A binder to this site on a bacterial YCII-related domain-containing protein had to meet two kinds of chemistry at once. The largely helical surface mixed glutamates, lysines and an arginine, all costly to strip of water, with alanines and other nonpolar residues.

Target sequence: MTRYLISFDDGAMTFPEEELPEVAEASLEVVRKARDAAVWVFGGGLERQQASVVSTDGTVTNGPYPETKAVLGGFAIIDVPSREDALEWAAKIAAACRCAQEVREIMADPTV

Starting antibody Fv: VH: EVTLKESGPALVKPTQTLTLTCTFSGFSLSTEVVGVGWIRQPPGKALEWLANIWFKDYKSYNPSLKNRLTISKDTSKNQVVLTMTNMDPVDTATYYCARTYSGSFAVWGQGTMVTVSS VL: DIQMTQSPSSLSASVGDRVTITCLASEDIIFGLAWYQQKPGKAPKLLIYAAFILHSGVPSRFSGSGSGTDYTLTISSLQPEDFATYYCQQGFKGSKTFGGGTKVEIK

Folding the sequences together gives this model.
Amino acid sequence: MTRYLISFDDGAMTFPEEELPEVAEASLEVVRKARDAAVWVFGGGLERQQASVVSTDGTVTNGPYPETKAVLGGFAIIDVPSREDALEWAAKIAAACRCAQEVREIMADPTV
Amino acid sequence: EVTLKESGPALVKPTQTLTLTCTFSGFSLSTEVVGVGWIRQPPGKALEWLANIWFKDYKSYNPSLKNRLTISKDTSKNQVVLTMTNMDPVDTATYYCARTYSGSFAVWGQGTMVTVSS
Amino acid sequence: DIQMTQSPSSLSASVGDRVTITCLASEDIIFGLAWYQQKPGKAPKLLIYAAFILHSGVPSRFSGSGSGTDYTLTISSLQPEDFATYYCQQGFKGSKTFGGGTKVEIK
């Protein structure tokens, strides 16, 4: 079992307002299926608030970093046997959210 | 145990308004993130989507029929009502209501045949 | 408005055959596609939603594939109860569009 980050950038969900109820229905169903399959770890959409950057000396400044090209819009963390399984779940999420999903493997944590 | 049943007239004259009622059980349009749609099928022909209504009264209509259709709900009666104005013999079809499911329709009523004829 | 072109319009097959049915969307529908089976005098039955996800109670010989504008329903080994008409349906952008149907008949 390996953990994967499935994510999309802020602004990637560009569907018209009249599609909102269908997207809401479909998104809830994908989460329910992932929980029933025991692969759901955590996830959610991110608020569009001003990001903060905390420096190594504890100084807080407004973010994002000046070099940032894309801001995270939402994510899911799943725990599955293979990358192929992760890509299949990402396809379900992409269909439900009406936007492409990026898939990244999360490093194994030796403390767990 | 989700069920839906269509009711309305079997015969309508040209130019009249058709009113169809979908009575459902096993879910709630006031408390669940779900919708009800209407689909028709002329005899021997393909399916054609008409309209959906959702929780919180969100609505969508087939663009080619939008000017003739009105969809509404009465959540206290578990009913959805479709009206279609200016009926024509080409509108002769079986009319279905169905519960929405992830961009599709998972549970359908048995359908009601509506004939438009003088 | 999204157009769905379903092919073939009909086919003849024998029990045990592998059957494929295709739908082409006029624009990218991002897996927003369903497949239905309909028998004469009956309401349609949902087989597959979100292009690949098998609906509860549907036999595993049914599968969906595709992406973008091109989608396929496959029946891996046709059974006697599978002789029916099949429809695709897109649900992207709030409107719903059905394909013209594919009648699967016994050879």
């Amino acid at each position: 079992m390996t953990r994967y980050l499935i994510s999309f950038d802020d602004g990637a969900m560009t569907f018209p307002e009249e599609e909102l109820p269908e997207v809401a229905e479909a998104s809830l169903e994908v989460v329910r299926k992932a929980r029933d399959a025991a692969v759901w770890v955590f996830g959610g959409g991110l608020e569009r608030q001003q990001a903060s950057v905390v420096s190594t000396d504890g100084t807080v400044t407004n973010g994002p970093y000046p070099e940032t090209k894309a801001v995270l819009g939402g994510f899911a963390i799943i725990d599955v046997p293979s990358r192929e399984d992760a890509l299949e779940w990402a396809a379900k999420i992409a269909a439900a959210c009406r936007c492409a999903q990026e898939v990244r493997e999360i490093m194994a944590d030796p403390t767990v | 145990e989700v069920t839906l049943k269509e009711s309305g007239p079997a015969l309508v004259k040209p130019t009249q308004t058709l009113t169809l009622t979908c009575t459902f059980s096993g879910f709630s349009l006031s408390t669940e993130v779900v919708g009800v749609g209407w689909i028709r099928q002329p005899p021997g022909k393909a399916l054609e989507w008409l309209a959906n209504i959702w929780f919180k009264d969100y609505k969508s209509y087939n663009p080619s029929l939008k000017n003739r259709l009105t969809i509404s709900k009465d959540t206290s009666k578990n009913q959805v009502v479709l009206t279609m104005t200016n009926m024509d013999p080409v509108d002769t079809a079986t009319y279905y209501c169905a519960r929405t499911y992830s961009g599709s329709f998972a549970v359908w009523g048995q359908g009601t045949m509506v004939t438009v004829s003088s | 408005d999204i157009q769905m072109t379903q092919s073939p319009s009909s086919l003849s097959a024998s029990v045990g055959d592998r059957v494929t049915i295709t739908c082409l969307a006029s624009e990218d529908i991002i897996f927003g596609l369903a497949w239905y089976q309909q028998k004469p005098g009956k309401a349609p039955k949902l087989l597959i939603y979100a292009a690949f996800i098998l609906h509860s109670g549907v036999p595993s010989r049914f599968s969906g594939s595709g992406s973008g504008t091109d989608y396929t329903l496959t029946i891996s080994s046709l059974q006697p109860e599978d002789f029916a008409t099949y429809y695709c349906q897109q649900g992207f952008k709030g409107s719903k569009t059905f394909g013209g149907g594919t009648k699967v008949e016994i050879k």

All structures were computed, and effects on binding were estimated by a model rather than measured. Binder residues are labelled HC (heavy chain) or LC (light chain) and numbered sequentially along each chain. Each variant was built on and compared with the working design, the best at that point.

The first variant combined HC T100V with LC I30T, K93R and G94K, and was predicted to bind much more weakly. HC T100 had hydrogen-bonded to target E25, and the LC G94 backbone to target E19, while LC I30 and K93 made only glancing contacts. No reliable complex emerged. Losing the HC T100 hydroxyl or crowding the glycine site could have been responsible.

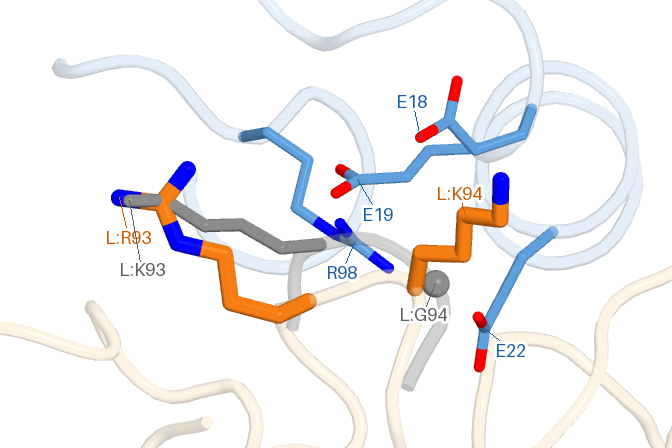
LC G94K and K93R are laid onto the earlier pose near target E18, E19, E22 and R98, with old side chains gray, new ones orange and target residues blue. The close-ups each come from a single predicted structure, whose polar contacts are dashed; only those that persist from model to model count as bonds in the text.

HC W54Y alone sharply decreased predicted affinity. This CDR-H2 tryptophan had rested against target P21 and E22. The variant could not be placed with confidence, but the smaller ring probably offered the proline less nonpolar surface.

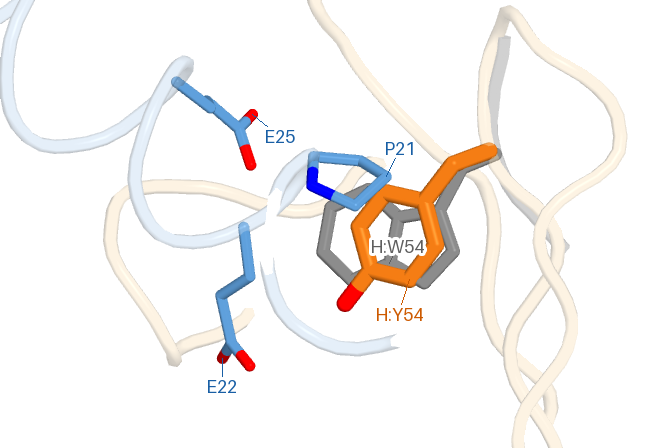
HC W54Y is shown beside target P21, E22 and E25.

Pairing LC K93R with G94E in CDR-L3 gave a large predicted loss. The lysine had only brushed target E19 and R98, and arginine kept its charge. Glutamate, however, put a negative charge where the glycine backbone had bonded to target E19. Repulsion or crowding was plausible, though no dependable structure showed either.

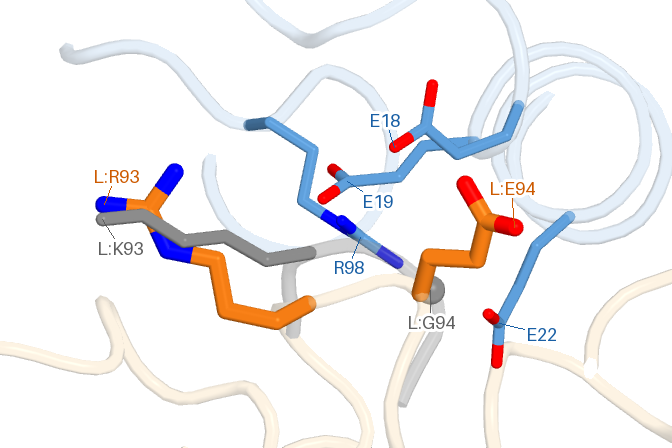
LC G94E and K93R are laid onto the earlier pose near target E18, E19, E22 and R98.

HC S102F, in CDR-H3, was predicted to improve binding and became the working design. Serine had packed only against target A26, whereas phenylalanine also reached E29, V30, A95 and A96, spanning two helical segments. HC Y58 gained contact with target L20. Burying the mostly nonpolar patch apparently outweighed the loss of backbone hydrogen bonds from HC G103 to target E22 and from LC G91 to target R98.

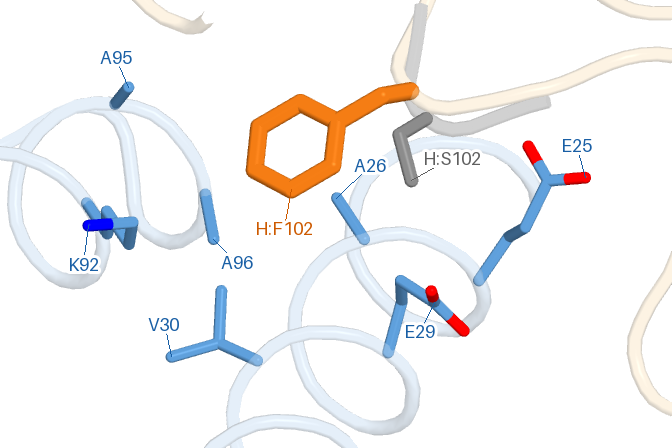
HC S102F is shown among target A26, E29, V30, A95 and A96.

With LC F31V, G32Y, I53A and G91K, predicted affinity fell steeply. LC I53 had lain against target K92 and LC G91 had grazed target E22 and R98, while the other two lacked stable contacts. The new binding mode was uncertain. Bulky replacements for two glycines may have crowded the interface or distorted the loops.

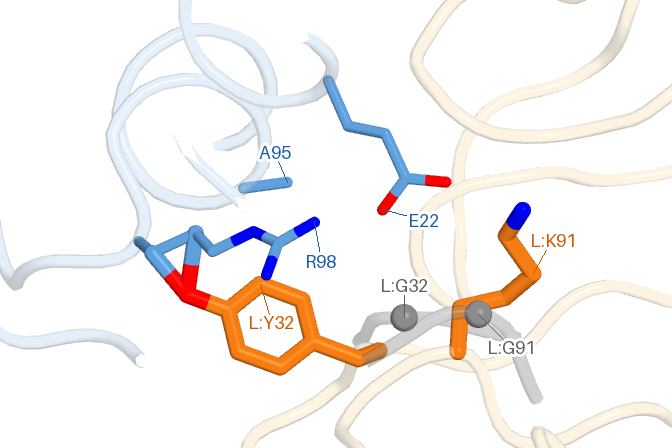
LC G32Y and G91K appear with target E22, A95 and R98.

The framework swap LC Y49W was predicted to impair binding severely. Tyrosine had hydrogen-bonded to target K33. Tryptophan lacks that hydroxyl and may have been too bulky for the position, although no trustworthy pose was available to check.

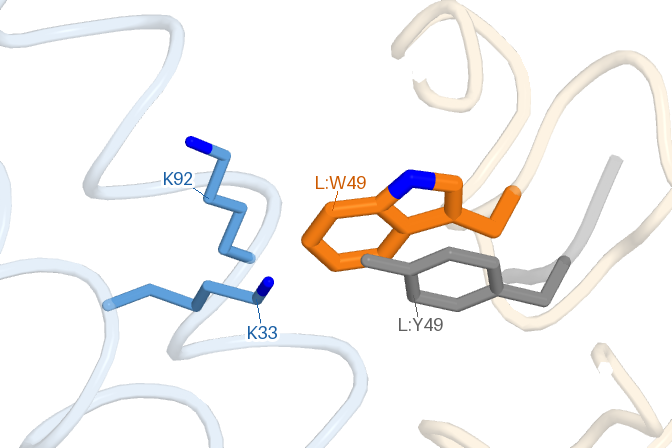
LC Y49W is shown near target K33 and K92.

A variant carrying LC K93Y and G94H was predicted to bind far more weakly. In the working design, LC K93 lay against target E19, and LC G94 skimmed target E18, E19 and E22. Two rings may have fitted poorly so close to this acidic stretch, but their placement remained unresolved.

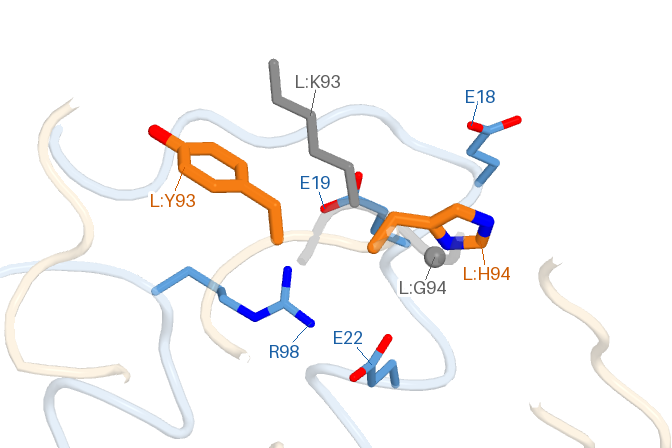
LC G94H and K93Y appear beside target E18, E19, E22 and R98.

HC V34H together with LC G91Y produced a large predicted loss. HC V34 had made slight contact with target E25, as had LC G91 with target E22 and R98. No convincing complex was obtained, and these light contacts may have left little room for larger residues.

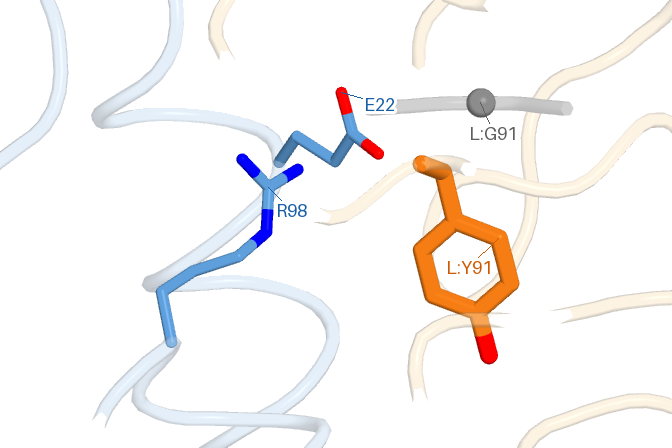
LC G91Y is shown with target E22 and R98.

HC W54V greatly decreased predicted affinity. The variant had no reliable pose, but a short, branched side chain was unlikely to cover target P21 and E22 as tryptophan had. Together with the tyrosine result, this suggested that neither hydrophobicity nor aromaticity alone sufficed.

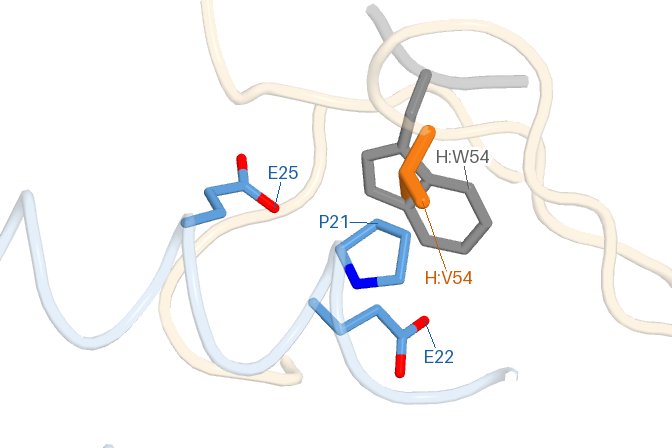
HC W54V is shown beside target P21, E22 and E25.

Combining HC V34R and Y58E with LC F92D and K93R was predicted to weaken binding greatly. HC Y58 had covered target L20 and P21, LC K93 had met target E19, and the other two made marginal contacts. Replacing aromatic rings with acids may have cost packing and added repulsion, but the uncertain structure left the cause open.

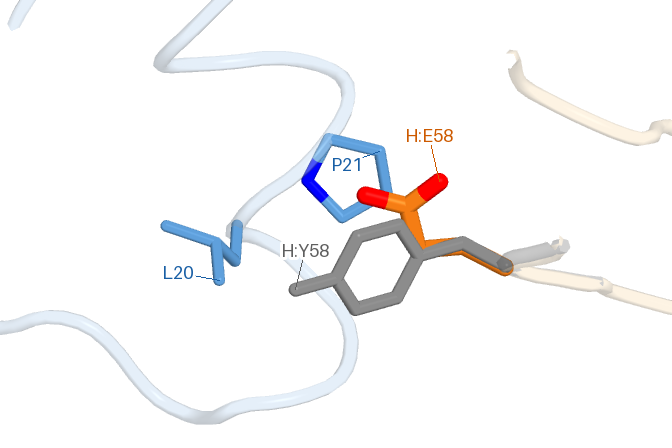
HC Y58E is laid onto the earlier pose beside target L20 and P21.

LC G32N with I53D increased predicted affinity, and both swaps were carried forward. In CDR-L1, where glycine had no lasting contact, asparagine packed against target A95 and hydrogen-bonded to its backbone. In CDR-L2, aspartate turned simple packing against target K92 into a salt bridge. LC I30 also settled against target A94 and R98, and LC F31 replaced LC F52 against target A91, while HC Y58 left target L20. Both new polar interactions looked favorable, though this variant could not separate them.

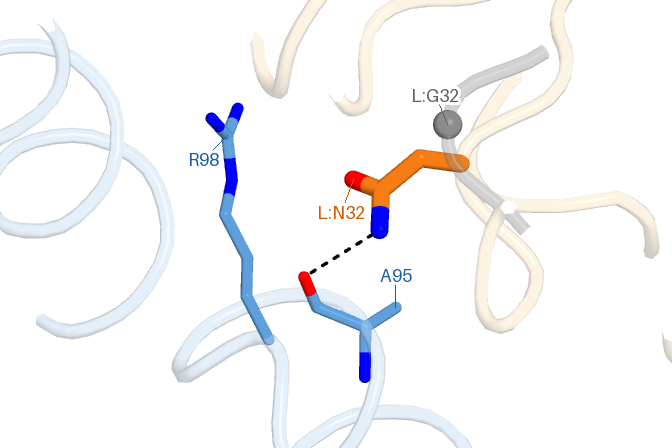
LC G32N is shown with target A95 and R98.

The CDR-H2 pair HC W54N and Y58N was predicted to bind much more weakly. Both rings had contacted target P21, with the tryptophan also covering E22 and E25. No confident arrangement was found, and small polar amides presumably could not replace those broad surfaces.

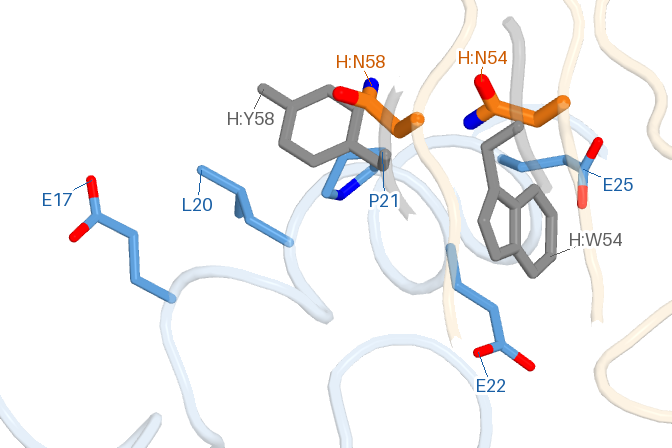
HC W54N and Y58N appear with target E17, L20, P21, E22 and E25.

HC T100I with LC Y49N, F52E and K93S yielded a predicted gain, and all four entered the working design. Their own contacts did not explain it. HC I100 lost the hydrogen bond to target E25, LC N49 lost the one to target K33, LC E52 had no stable contact, and LC S93 remained marginal. Elsewhere, LC D53 gained a salt bridge with target K33, and HC Y58 reached target E17 and E18. The benefit may have been indirect, perhaps because a smaller residue at LC 49 freed the lysine to pair with aspartate.

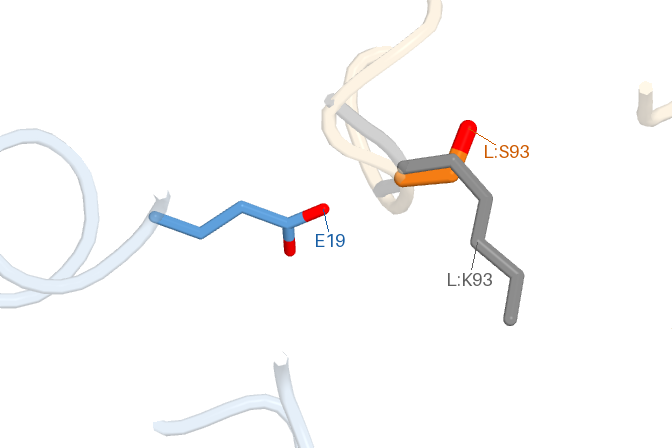
LC K93S is shown near target E19.

Introducing HC F102Y and LC I30Q caused a steep drop in predicted affinity. Tyrosine kept the backbone hydrogen bond to target E25 and the packing against A26 and E29, but lost V30, A95 and A96. Glutamine gave up the isoleucine's contacts with target A94 and R98, and LC F31 lost target A91. Added polarity probably suited these nonpolar contacts poorly, though neither swap could be blamed alone.

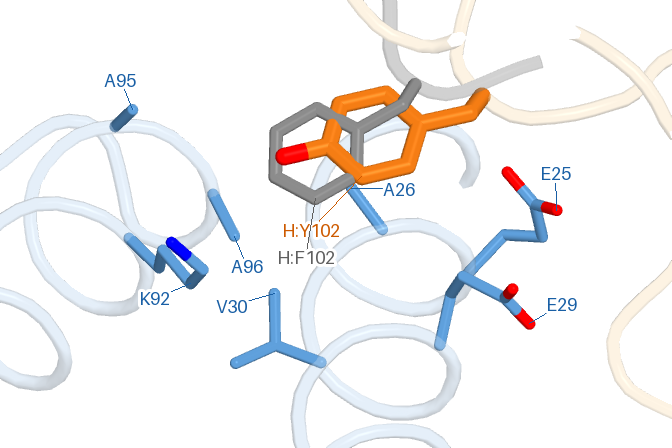
HC F102Y is shown among target A26, E29, V30, A95 and A96.

HC W54Y, made in the current working design, was again predicted to impair binding severely. Tryptophan had spanned target P21, E22 and E25, and the tyrosine variant gave no dependable pose. The apparent need for the larger ring had survived the changes elsewhere.

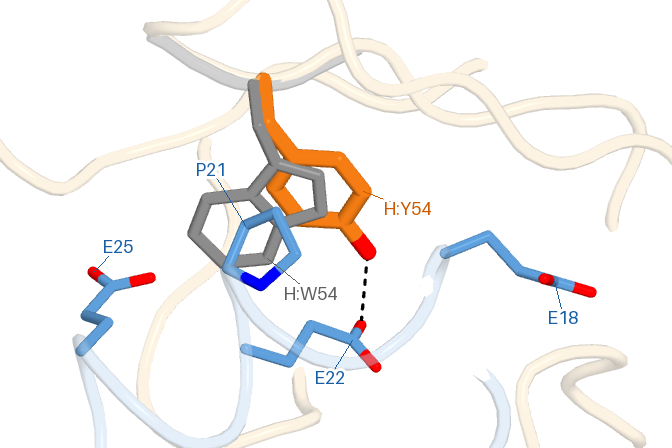
HC W54Y appears with target E18, P21, E22 and E25.

The reversion LC N32G brought a large predicted loss. It removed both the packing and the hydrogen bond at target A95. HC F102 also lost target V30, and HC Y58 lost target E17 and E18. New contacts, including LC F31 with target A95 and LC F92 with target A26, evidently did not compensate. This single swap isolated the asparagine's contribution, and LC N32 was retained.

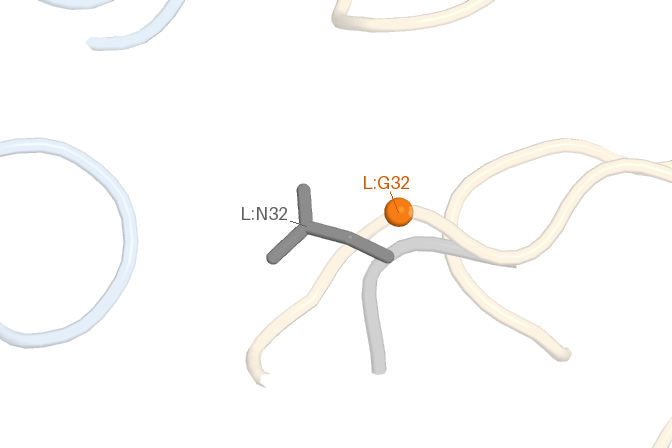
LC N32G is shown with the old binder laid onto the new pose and no target residue close enough to draw.

The best design overall carried HC T100I and S102F with LC G32N, Y49N, F52E, I53D and K93S. It was predicted to bind far more tightly than the start, with moderate confidence in its modelled interface.

Final sequence: VH: EVTLKESGPALVKPTQTLTLTCTFSGFSLSTEVVGVGWIRQPPGKALEWLANIWFKDYKSYNPSLKNRLTISKDTSKNQVVLTMTNMDPVDTATYYCARIYFGSFAVWGQGTMVTVSS VL: DIQMTQSPSSLSASVGDRVTITCLASEDIIFNLAWYQQKPGKAPKLLINAAEDLHSGVPSRFSGSGSGTDYTLTISSLQPEDFATYYCQQGFSGSKTFGGGTKVEIK

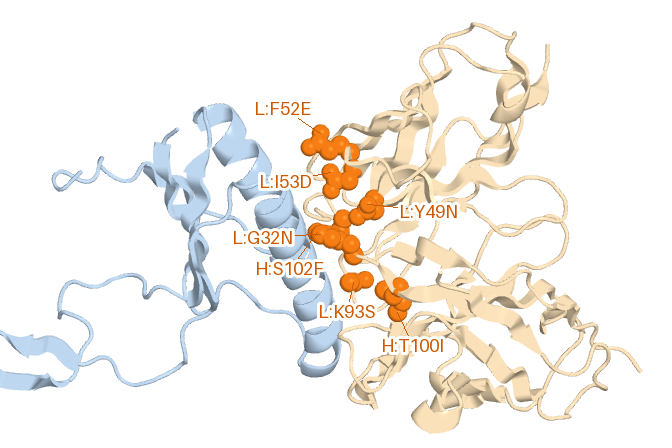
The whole final complex shows the target in pale blue, the binder in pale orange and side chains differing from the start as orange spheres.

The predictions favored a binder that covered the target's nonpolar patches with aromatic rings: tryptophan at HC 54, supported by HC F55 and Y58, around target P21, and phenylalanine at HC 102 across target A26, V30, A95 and A96. They also favored compact polar partners, namely asparagine at LC 32 for the target A95 backbone and, on less direct evidence, aspartate at LC 53 for target K33 and K92. Supporting contacts joined HC Y101 to target E29, LC K96 to target E22, and LC I30 to target A94 and R98. The predictions argued against smaller residues at HC 54, glycine at LC 32 and tryptophan at LC 49. A hydroxyl on the HC 102 ring and larger residues in place of LC G91 or G94 also looked best avoided, although these were tested only alongside other swaps.